# Shaping a minibinder against archaeal translation initiation factor 1A

The surface this binder covers on archaeal translation initiation factor 1A has two parts. One is a helical face where an isoleucine and a tryptophan lie among lysines and other polar side chains. The other is a neighbouring loop rich in charged residues.

Target sequence: MAESSKKNKKGNRHSHNRPDEKIRLPKGEELFGIVDTRLGMGKSRIRCSDGKERICRVPGALKRRLWVRPNNIVIIKPWEYEGDRKGDILFNYTPIQIKWLKKEGHLKELLEQEEF

Starting minibinder, 77 residues long: QQSREEREREARDAIPFIRFVIEELRDPNNPEFEEYVRQAIRGIRFTLREDISERHRRILRRLLREVRRLRRERRQQ

Here is the predicted structure of the unmutated complex.
Amino acid sequence: MAESSKKNKKGNRHSHNRPDEKIRLPKGEELFGIVDTRLGMGKSRIRCSDGKERICRVPGALKRRLWVRPNNIVIIKPWEYEGDRKGDILFNYTPIQIKWLKKEGHLKELLEQEEF
Amino acid sequence: QQSREEREREARDAIPFIRFVIEELRDPNNPEFEEYVRQAIRGIRFTLREDISERHRRILRRLLREVRRLRRERRQQ
């Protein structure tokens, strides 16, 4: 296991691997979500701004560039079929982007959801 | 294919965020200063690659100069 060598090489060389550095907002059918739990195999349970909980995954095209952790704020797109329960994760916000989203009021529905 | 209107909308949406980041860069105690500079510059450069209005280009170029000025001043301290 050459983990230390991998980590050094990856950490030093791959600063350009953040294709989602430009801020964007959900459009069309897209929703804000907050990552609740990672489920393995690229899947995560996500609480979405429409009040629904979905099992979402990172599409294959994005797997090298898009990693999520619990409490991250993301954009998801519900699937055409089973969209109430499943979706794709398309964007993961940075801390400064989240701070701005909160200031502008974009996250009110997500953060003010009632619990039963 | 992305339309000109959509590219203009993206530029319009990015500018307020970039202005917000610049205000955060003015905080002398910002522990994330270099990361914020990186995100601002990448966001500006990405947006400038699009076919957007000259008005938005002028604004973005001014913001880029301001980010670079703040970085220079911080590194001299």
């Amino acid at each position: 296991m050459a983990e230390s060598s991998k980590k050094n090489k990856k950490g030093n060389r791959h600063s350009h691997n953040r294709p989602d550095e430009k801020i964007r907002l959900p459009k069309g059918e897209e929703l804000f979500g907050i990552v609740d739990t990672r489920l393995g195999m690229g899947k995560s349970r996500i609480r979405c701004s429409d009040g629904k909980e979905r099992i979402c995954r990172v599409p294959g095209a994005l797997k090298r560039r898009l990693w999520v952790r619990p409490n991250n704020i993301v954009i998801i797109k519900p699937w055409e079929y089973e969209g109430d329960r499943k979706g794709d994760i398309l964007f993961n916000y940075t801390p400064i982007q989240i701070k701005w989203l909160k200031k502008e009021g974009h996250l009110k529905e997500l953060l003010e959801q009632e619990e039963f | 294919q992305q339309s000109r209107e959509e590219r203009e909308r993206e530029a319009r949406d990015a500018i307020p965020f970039i202005r917000f980041v610049i205000e955060e860069l003015r905080d002398p105690n910002n522990p994330e200063f270099e990361e914020y500079v990186r995100q601002a510059i990448r966001g500006i450069r990405f947006t400038l690659r699009e076919d957007i209005s000259e008005r938005h280009r002028r604004i973005l170029r001014r913001l880029l100069r301001e980010v670079r000025r703040l970085r220079r001043e911080r590194r001299q301290q």

All structures and binding outcomes here are computed predictions, and none is measured in an experiment.

At the start, the binder's first helix lays Phe17, Phe20 and Glu24 against the helical face, while its Glu6 and Glu10 pair with lysines in the target's loop. The binder's second helix contributes Tyr36, Gln39, Arg42 and Phe46. Each round makes one mutation in the binder, always starting from the best design so far.

## Round 1: p.Phe20Ser

Phe20, on the binder's first helix, rests against target residues Ile96, Lys99, Trp100 and Lys103. Is the p.Phe20Ser variant predicted to bind less or more avidly than the starting design?

Far less avidly, in the prediction, so Phe20 stays. The variant cannot be placed reliably on the target. A small, polar serine probably leaves bare the greasy surface that the ring covers, which includes the hydrocarbon stems of the lysines.

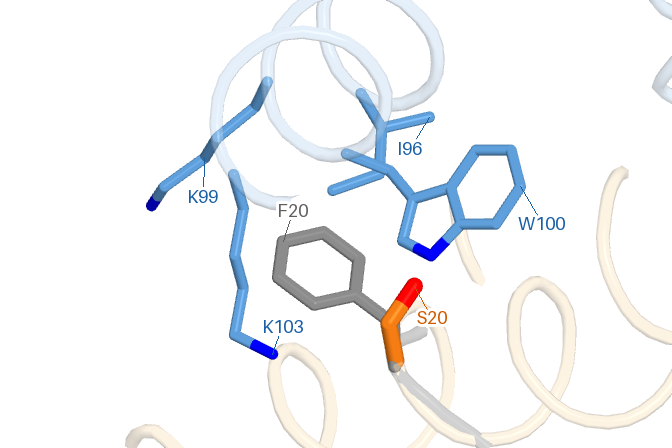
The p.Phe20Ser variant laid onto the earlier pose, with the old side chain in gray, the new one in orange, and target Ile96, Lys99, Trp100 and Lys103 in blue. In every panel, a dashed line is a polar contact in that particular model; the text counts only contacts that most of the models share.

## Round 2: p.Tyr36Gln

Tyr36, on the binder's second helix, leans on target Ile96. If the p.Tyr36Gln variant were built, would we expect it to beat the starting design?

Most likely, yes, and Gln36 is carried forward. Glutamine keeps the contact with target Ile96, and binder Gln39 gains a hydrogen bond to target Gln97. A slimmer, more flexible side chain may let this helix settle more comfortably than an aromatic ring allows.

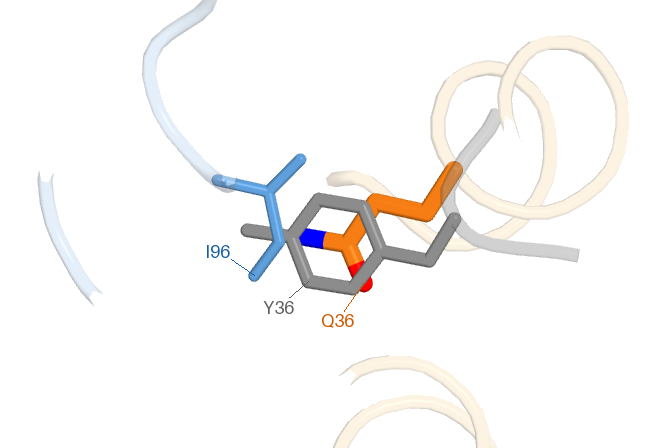
The p.Tyr36Gln mutation beside target Ile96.

## Round 3: p.Glu10Asp

Glu10, on the binder's first helix, now forms salt bridges with target Lys22 and Lys27. How does p.Glu10Asp compare with the best design so far in predicted affinity?

The two predictions match closely, and Glu10 is kept. The shorter aspartate still pairs with target Lys22 but no longer with Lys27, which suggests that the lost bridge is worth little. Salt bridges exposed to water often are.

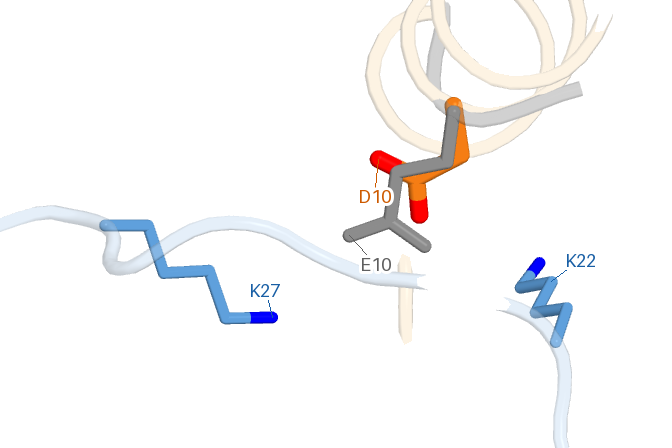
The p.Glu10Asp mutation with target Lys22 and Lys27.

## Round 4: p.Phe20Leu

Here leucine replaces the binder ring that covers target Ile96, Lys99, Trp100 and Lys103. Does p.Phe20Leu bind less or more avidly, as modelled, than the best design so far?

Much less avidly, as modelled, and the mutation is dropped. No dependable binding arrangement emerges. Leucine is hydrophobic too, so the patch seems to need something more, perhaps the reach and flat face of a ring.

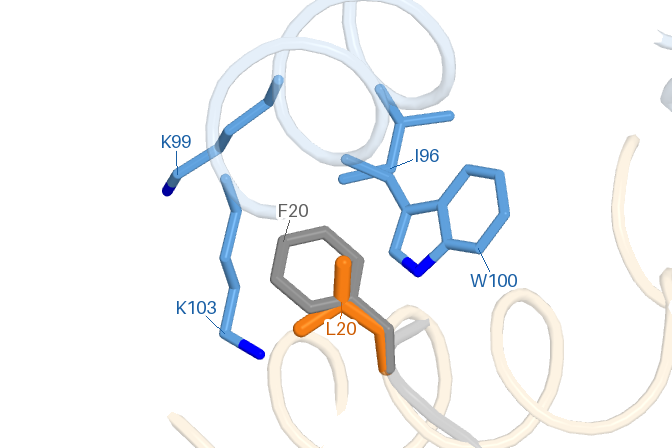
The p.Phe20Leu variant laid onto the earlier pose, with target Ile96, Lys99, Trp100 and Lys103.

## Round 5: p.Glu24Gln

Glu24, on the binder's first helix, lies against target Ile96 and Lys99 and forms a salt bridge with that lysine. Would p.Glu24Gln be expected to beat the best design so far?

Probably not: it is predicted to fall far short, so Glu24 remains. The variant's position on the target becomes uncertain. Glutamine has nearly the shape of glutamate without the charge, so losing the attraction to target Lys99 is a likely part of the cost.

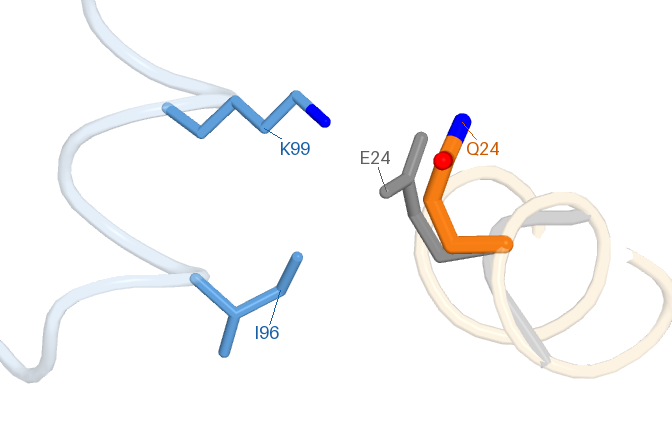
The p.Glu24Gln variant laid onto the earlier pose, with target Ile96 and Lys99.

## Round 6: p.Phe46Leu

Phe46, on the binder's second helix, touches Glu21 and Lys22 in the target's loop. Where does the predicted affinity of p.Phe46Leu stand against the best design so far?

It is predicted to be higher, and Leu46 joins Gln36 in the design. Leucine touches target Lys22, and binder Arg42 comes to rest on target Glu21. Meanwhile, binder Glu6 loses its salt bridge to target Lys27, and binder Gln39 its hydrogen bond to target Gln97. A smaller side chain may fit this charged loop better, though such mixed changes do not clearly explain the gain.

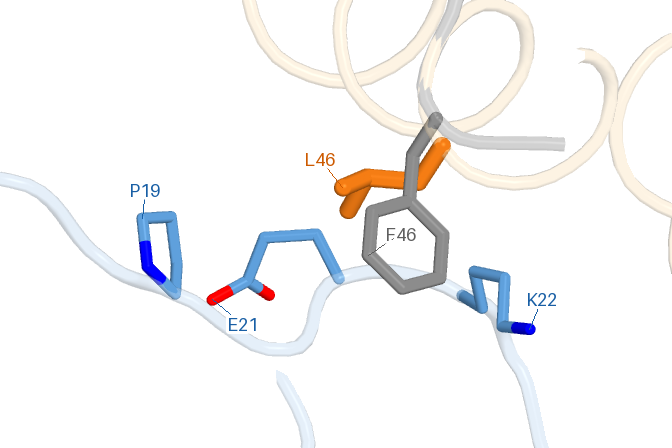
The p.Phe46Leu mutation with target Pro19, Glu21 and Lys22.

## Round 7: p.Arg42Met

Arg42, on the binder's second helix, lies alongside target Glu21. Is p.Arg42Met computed to bind less or more avidly than the best design so far?

About equally avidly, by the computation, so Arg42 stays. Uncharged methionine makes the same contact with target Glu21, suggesting that arginine's positive charge adds little here.

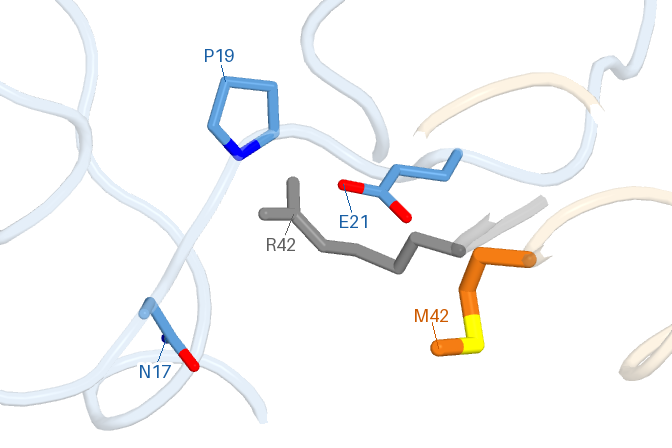
The p.Arg42Met mutation with target Asn17, Pro19 and Glu21.

## Round 8: p.Glu24Asp

Binder Glu24 touches target Ile96 and Lys99 while pairing with the lysine's charge. Aspartate is also acidic and is one carbon shorter. If built, should p.Glu24Asp beat the best design so far?

Probably not: its predicted binding is far weaker, and it is set aside. Aspartate keeps the contact with target Ile96 and the salt bridge to Lys99, but no longer nestles against that lysine. Charge alone appears insufficient, and the shorter side chain may reach its partner only in a poorer geometry.

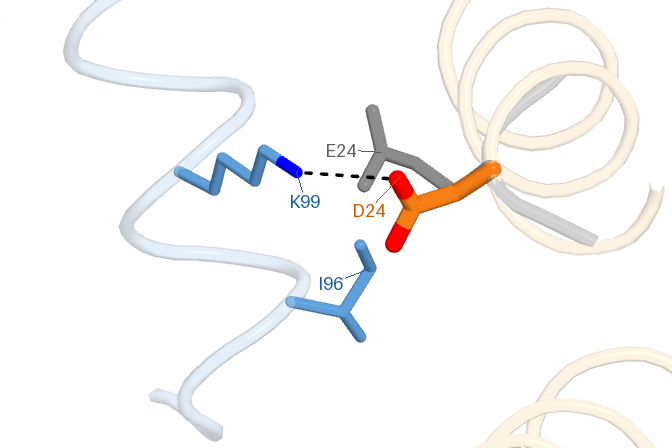
The p.Glu24Asp mutation with target Ile96 and Lys99.

## Round 9: p.Arg42Gln

Neutral, polar glutamine now replaces the binder arginine that touches target Glu21. How does p.Arg42Gln compare in modelled affinity with the best design so far?

The modelled affinities are close, and the design is unchanged. Glutamine also touches target Glu21, and binder Glu6 regains its salt bridge to target Lys27 with no evident benefit. Position 42 seems to accept long, flexible side chains of quite different chemistry.

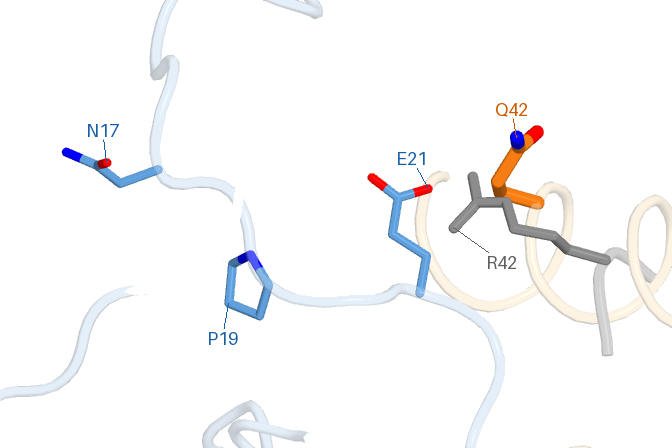
The p.Arg42Gln mutation with target Asn17, Pro19 and Glu21.

## Round 10: p.Gln36Ile

Binder Gln36 sits against target Ile96. Would p.Gln36Ile, with its branched hydrocarbon side chain, be expected to beat the best design so far?

Probably not: they are predicted to be about even, so Gln36 stays. Isoleucine keeps the contact with target Ile96, and the bridge from binder Glu6 to target Lys27 appears. Making this contact more hydrophobic apparently buys nothing.

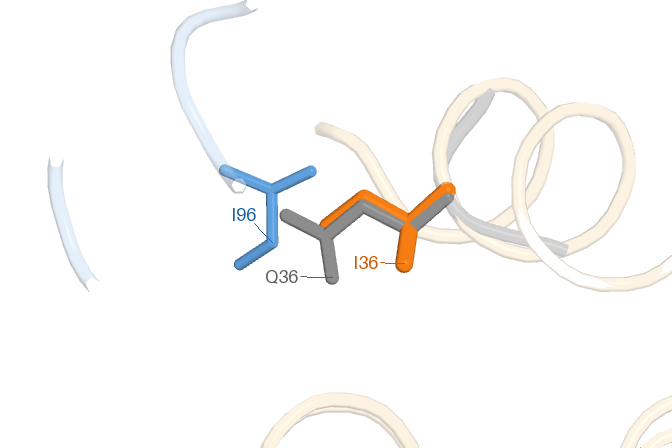
The p.Gln36Ile mutation beside target Ile96, with the old binder laid onto the new pose.

## Round 11: p.Gln36Asp

A short, acidic side chain takes the place of binder Gln36 next to target Ile96. How does the computed affinity of p.Gln36Asp compare with that of the best design so far?

It is computed to be much the same, and Gln36 is retained. Aspartate still touches target Ile96, and binder Glu6 again pairs with target Lys27. With polar, greasy and acidic residues faring alike, polarity seems to matter little at position 36.

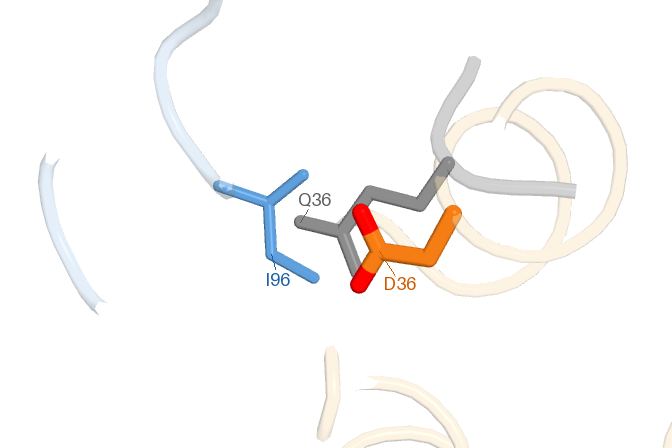
The p.Gln36Asp mutation beside target Ile96.

## Round 12: p.Gln36Phe

This mutation puts an aromatic ring where binder Gln36 meets target Ile96. Is p.Gln36Phe predicted to bind less or more avidly than the best design so far?

Less avidly, by prediction, so it is not kept. The ring touches target Ile96 and binder Glu6 bridges to target Lys27, but binder Arg42 loses touch with target Glu21. Both phenylalanine and tyrosine trail glutamine here, so a bulky ring may disturb the seating of the second helix.

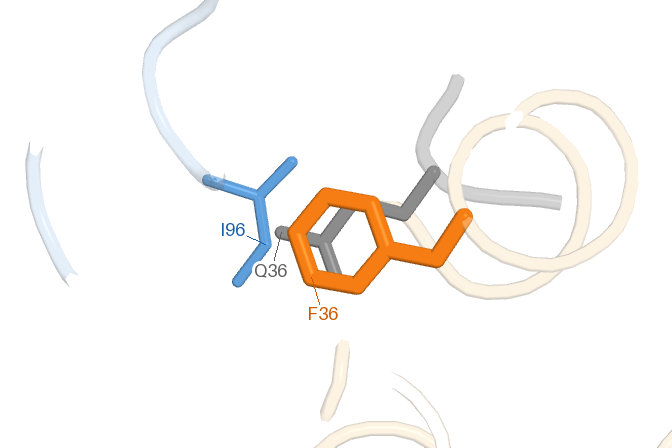
The p.Gln36Phe mutation beside target Ile96.

## Round 13: p.Phe20Leu

The mutation from round 4 returns in a binder that now carries Leu46. Its Phe20 still covers target Ile96, Lys99, Trp100 and Lys103. Would we expect p.Phe20Leu to beat the best design so far?

Probably not: the prediction puts it far behind, and Phe20 stays. Again the variant has no trustworthy placement. The improvement on the second helix apparently cannot make up for losing this ring.

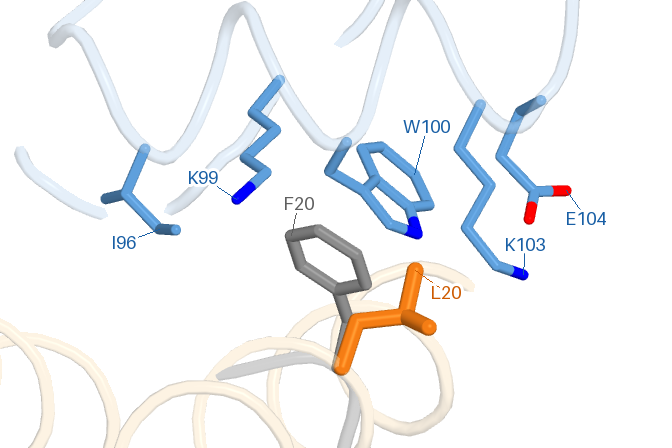
The p.Phe20Leu variant laid onto the earlier pose, with target Ile96, Lys99, Trp100, Lys103 and Glu104.

## Round 14: p.Phe20Met

Flexible, nonpolar methionine replaces binder Phe20 at target Ile96, Lys99, Trp100 and Lys103. How does p.Phe20Met compare with the best design so far in expected affinity?

It is expected to fall far short and is discarded. The modelled complex is too uncertain to read contacts from. Methionine can adapt to many hydrophobic sites, so this one may depend on a broad, rigid surface.

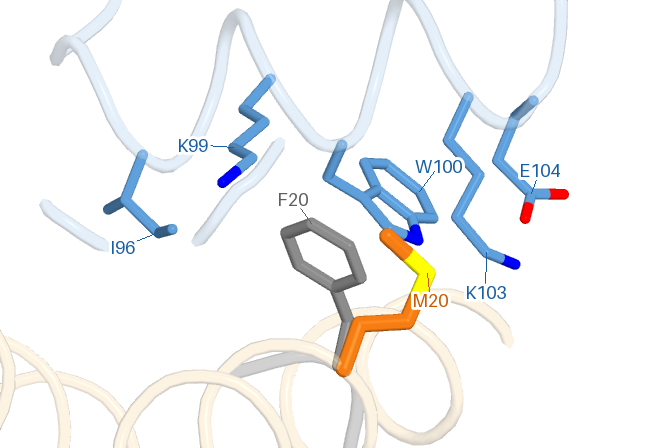
The p.Phe20Met variant laid onto the earlier pose, with target Ile96, Lys99, Trp100, Lys103 and Glu104.

## Round 15: p.Phe20Arg

Arginine brings a long stem and a flat, charged tip to the place where binder Phe20 meets target Ile96, Lys99, Trp100 and Lys103. Is p.Phe20Arg modelled to bind less or more avidly than the best design so far?

Far less avidly, as modelled, so Phe20 remains. No convincing bound structure results. Beyond the loss of the ring, a positive charge probably sits badly near the target's lysines.

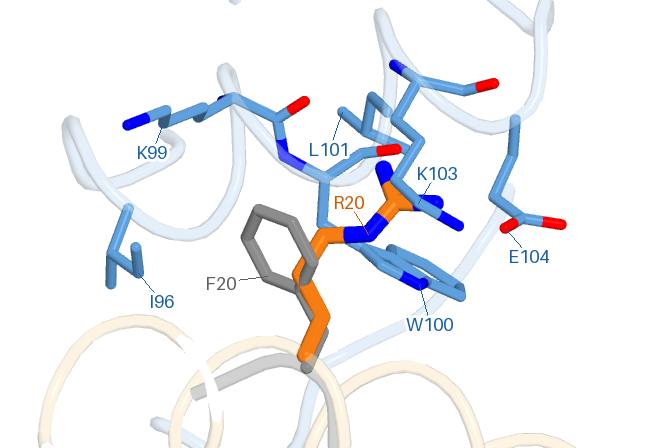
The p.Phe20Arg variant laid onto the earlier pose, with target Ile96, Lys99, Trp100, Leu101, Lys103 and Glu104.

## Round 16: p.Glu24Leu

Binder Glu24 rests on target Ile96 and Lys99, with a salt bridge to the latter. If p.Glu24Leu were built, should it beat the best design so far?

Probably not: it is predicted to bind more weakly, and Glu24 is kept. Leucine touches target Ile96 but loses all contact with Lys99, while binder Glu6 gains its bridge to target Lys27. The setback is milder than with glutamine or aspartate, perhaps because hydrophobic contact with target Ile96 partly compensates.

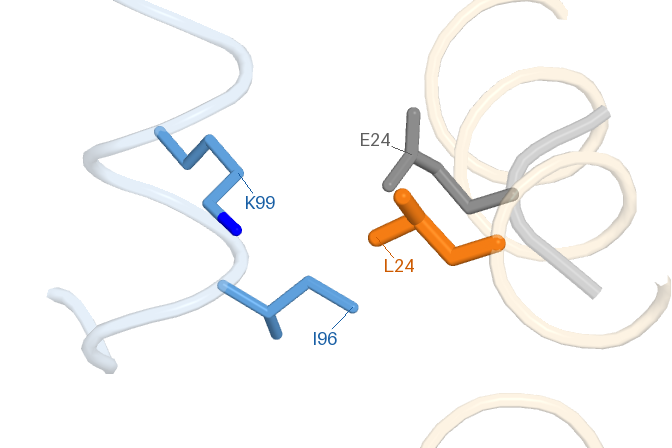
The p.Glu24Leu mutation with target Ile96 and Lys99.

## Round 17: p.Phe20Asn

Asparagine offers a small, planar amide in place of the binder ring on target Ile96, Lys99, Trp100 and Lys103. Where does p.Phe20Asn stand in predicted affinity against the best design so far?

It is predicted to lie far below, and the design stays as it is. How this variant would sit on the target is unresolved. Like serine, asparagine is probably too short and too polar to cover the patch.

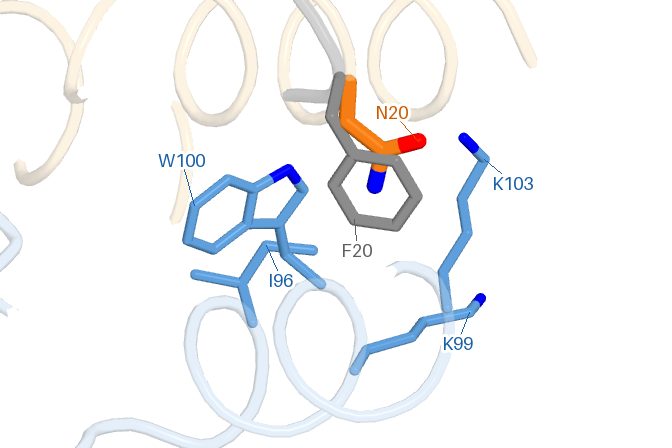
The p.Phe20Asn variant laid onto the earlier pose, with target Ile96, Lys99, Trp100 and Lys103.

## Round 18: p.Pro16Ser

Pro16, on the binder's first helix, just grazes target Trp100. Is p.Pro16Ser computed to bind less or more avidly than the best design so far?

More avidly, by the computation, and Ser16 is adopted. Serine settles against target Trp100 and forms a hydrogen bond with it, something proline's side chain cannot do. That bond probably helps. Removing proline may also steady the helix, since proline lacks the backbone hydrogen used in helical bonding.

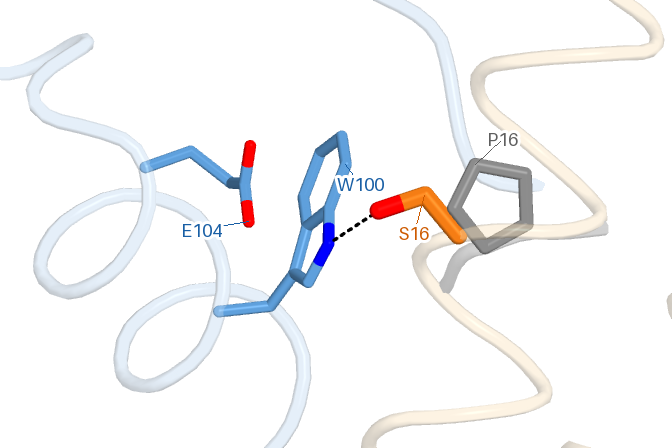
The p.Pro16Ser mutation with target Trp100 and Glu104.

## The resulting design

The best design overall carries p.Pro16Ser, p.Tyr36Gln and p.Phe46Leu. It is predicted to bind far better than the starting design, and its interface is modelled with confidence.

Final sequence: QQSREEREREARDAISFIRFVIEELRDPNNPEFEEQVRQAIRGIRLTLREDISERHRRILRRLLREVRRLRRERRQQ

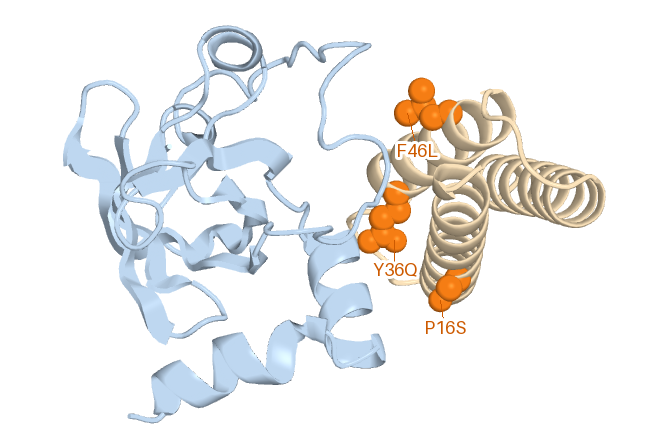
The whole final complex, with the target in pale blue, the binder in pale orange, and side chains that differ from the start as orange spheres.

## What this target wants from a binder

Above all, the predictions favor a close match to the target's helical face. At binder position 20 they favor phenylalanine, covering target Ile96, Lys99, Trp100 and Lys103, and the small polar, aliphatic and basic replacements tried all fare far worse. At position 24 they favor glutamate, apparently for both its charge and its reach toward target Lys99. At position 16 they prefer serine, hydrogen bonded to target Trp100, over proline.

On the binder's second helix, the predictions favor avoiding aromatic bulk. Glutamine, isoleucine and aspartate serve about equally at position 36, and leucine improves on phenylalanine at position 46. Position 42 accepts arginine, methionine or glutamine, much as position 10 on the first helix accepts either acid.

Other contacts in the final design are untested by mutation. Binder Phe17 lies against target Ile23, Ile96, Gln97 and Trp100, binder Gln39 hydrogen bonds to target Thr94, and binder Glu50 pairs with target Lys22. The bridge from binder Glu6 to target Lys27 comes and goes without tracking the outcome, so the predictions give it much lower priority than preserving the binder's Phe20 and Glu24.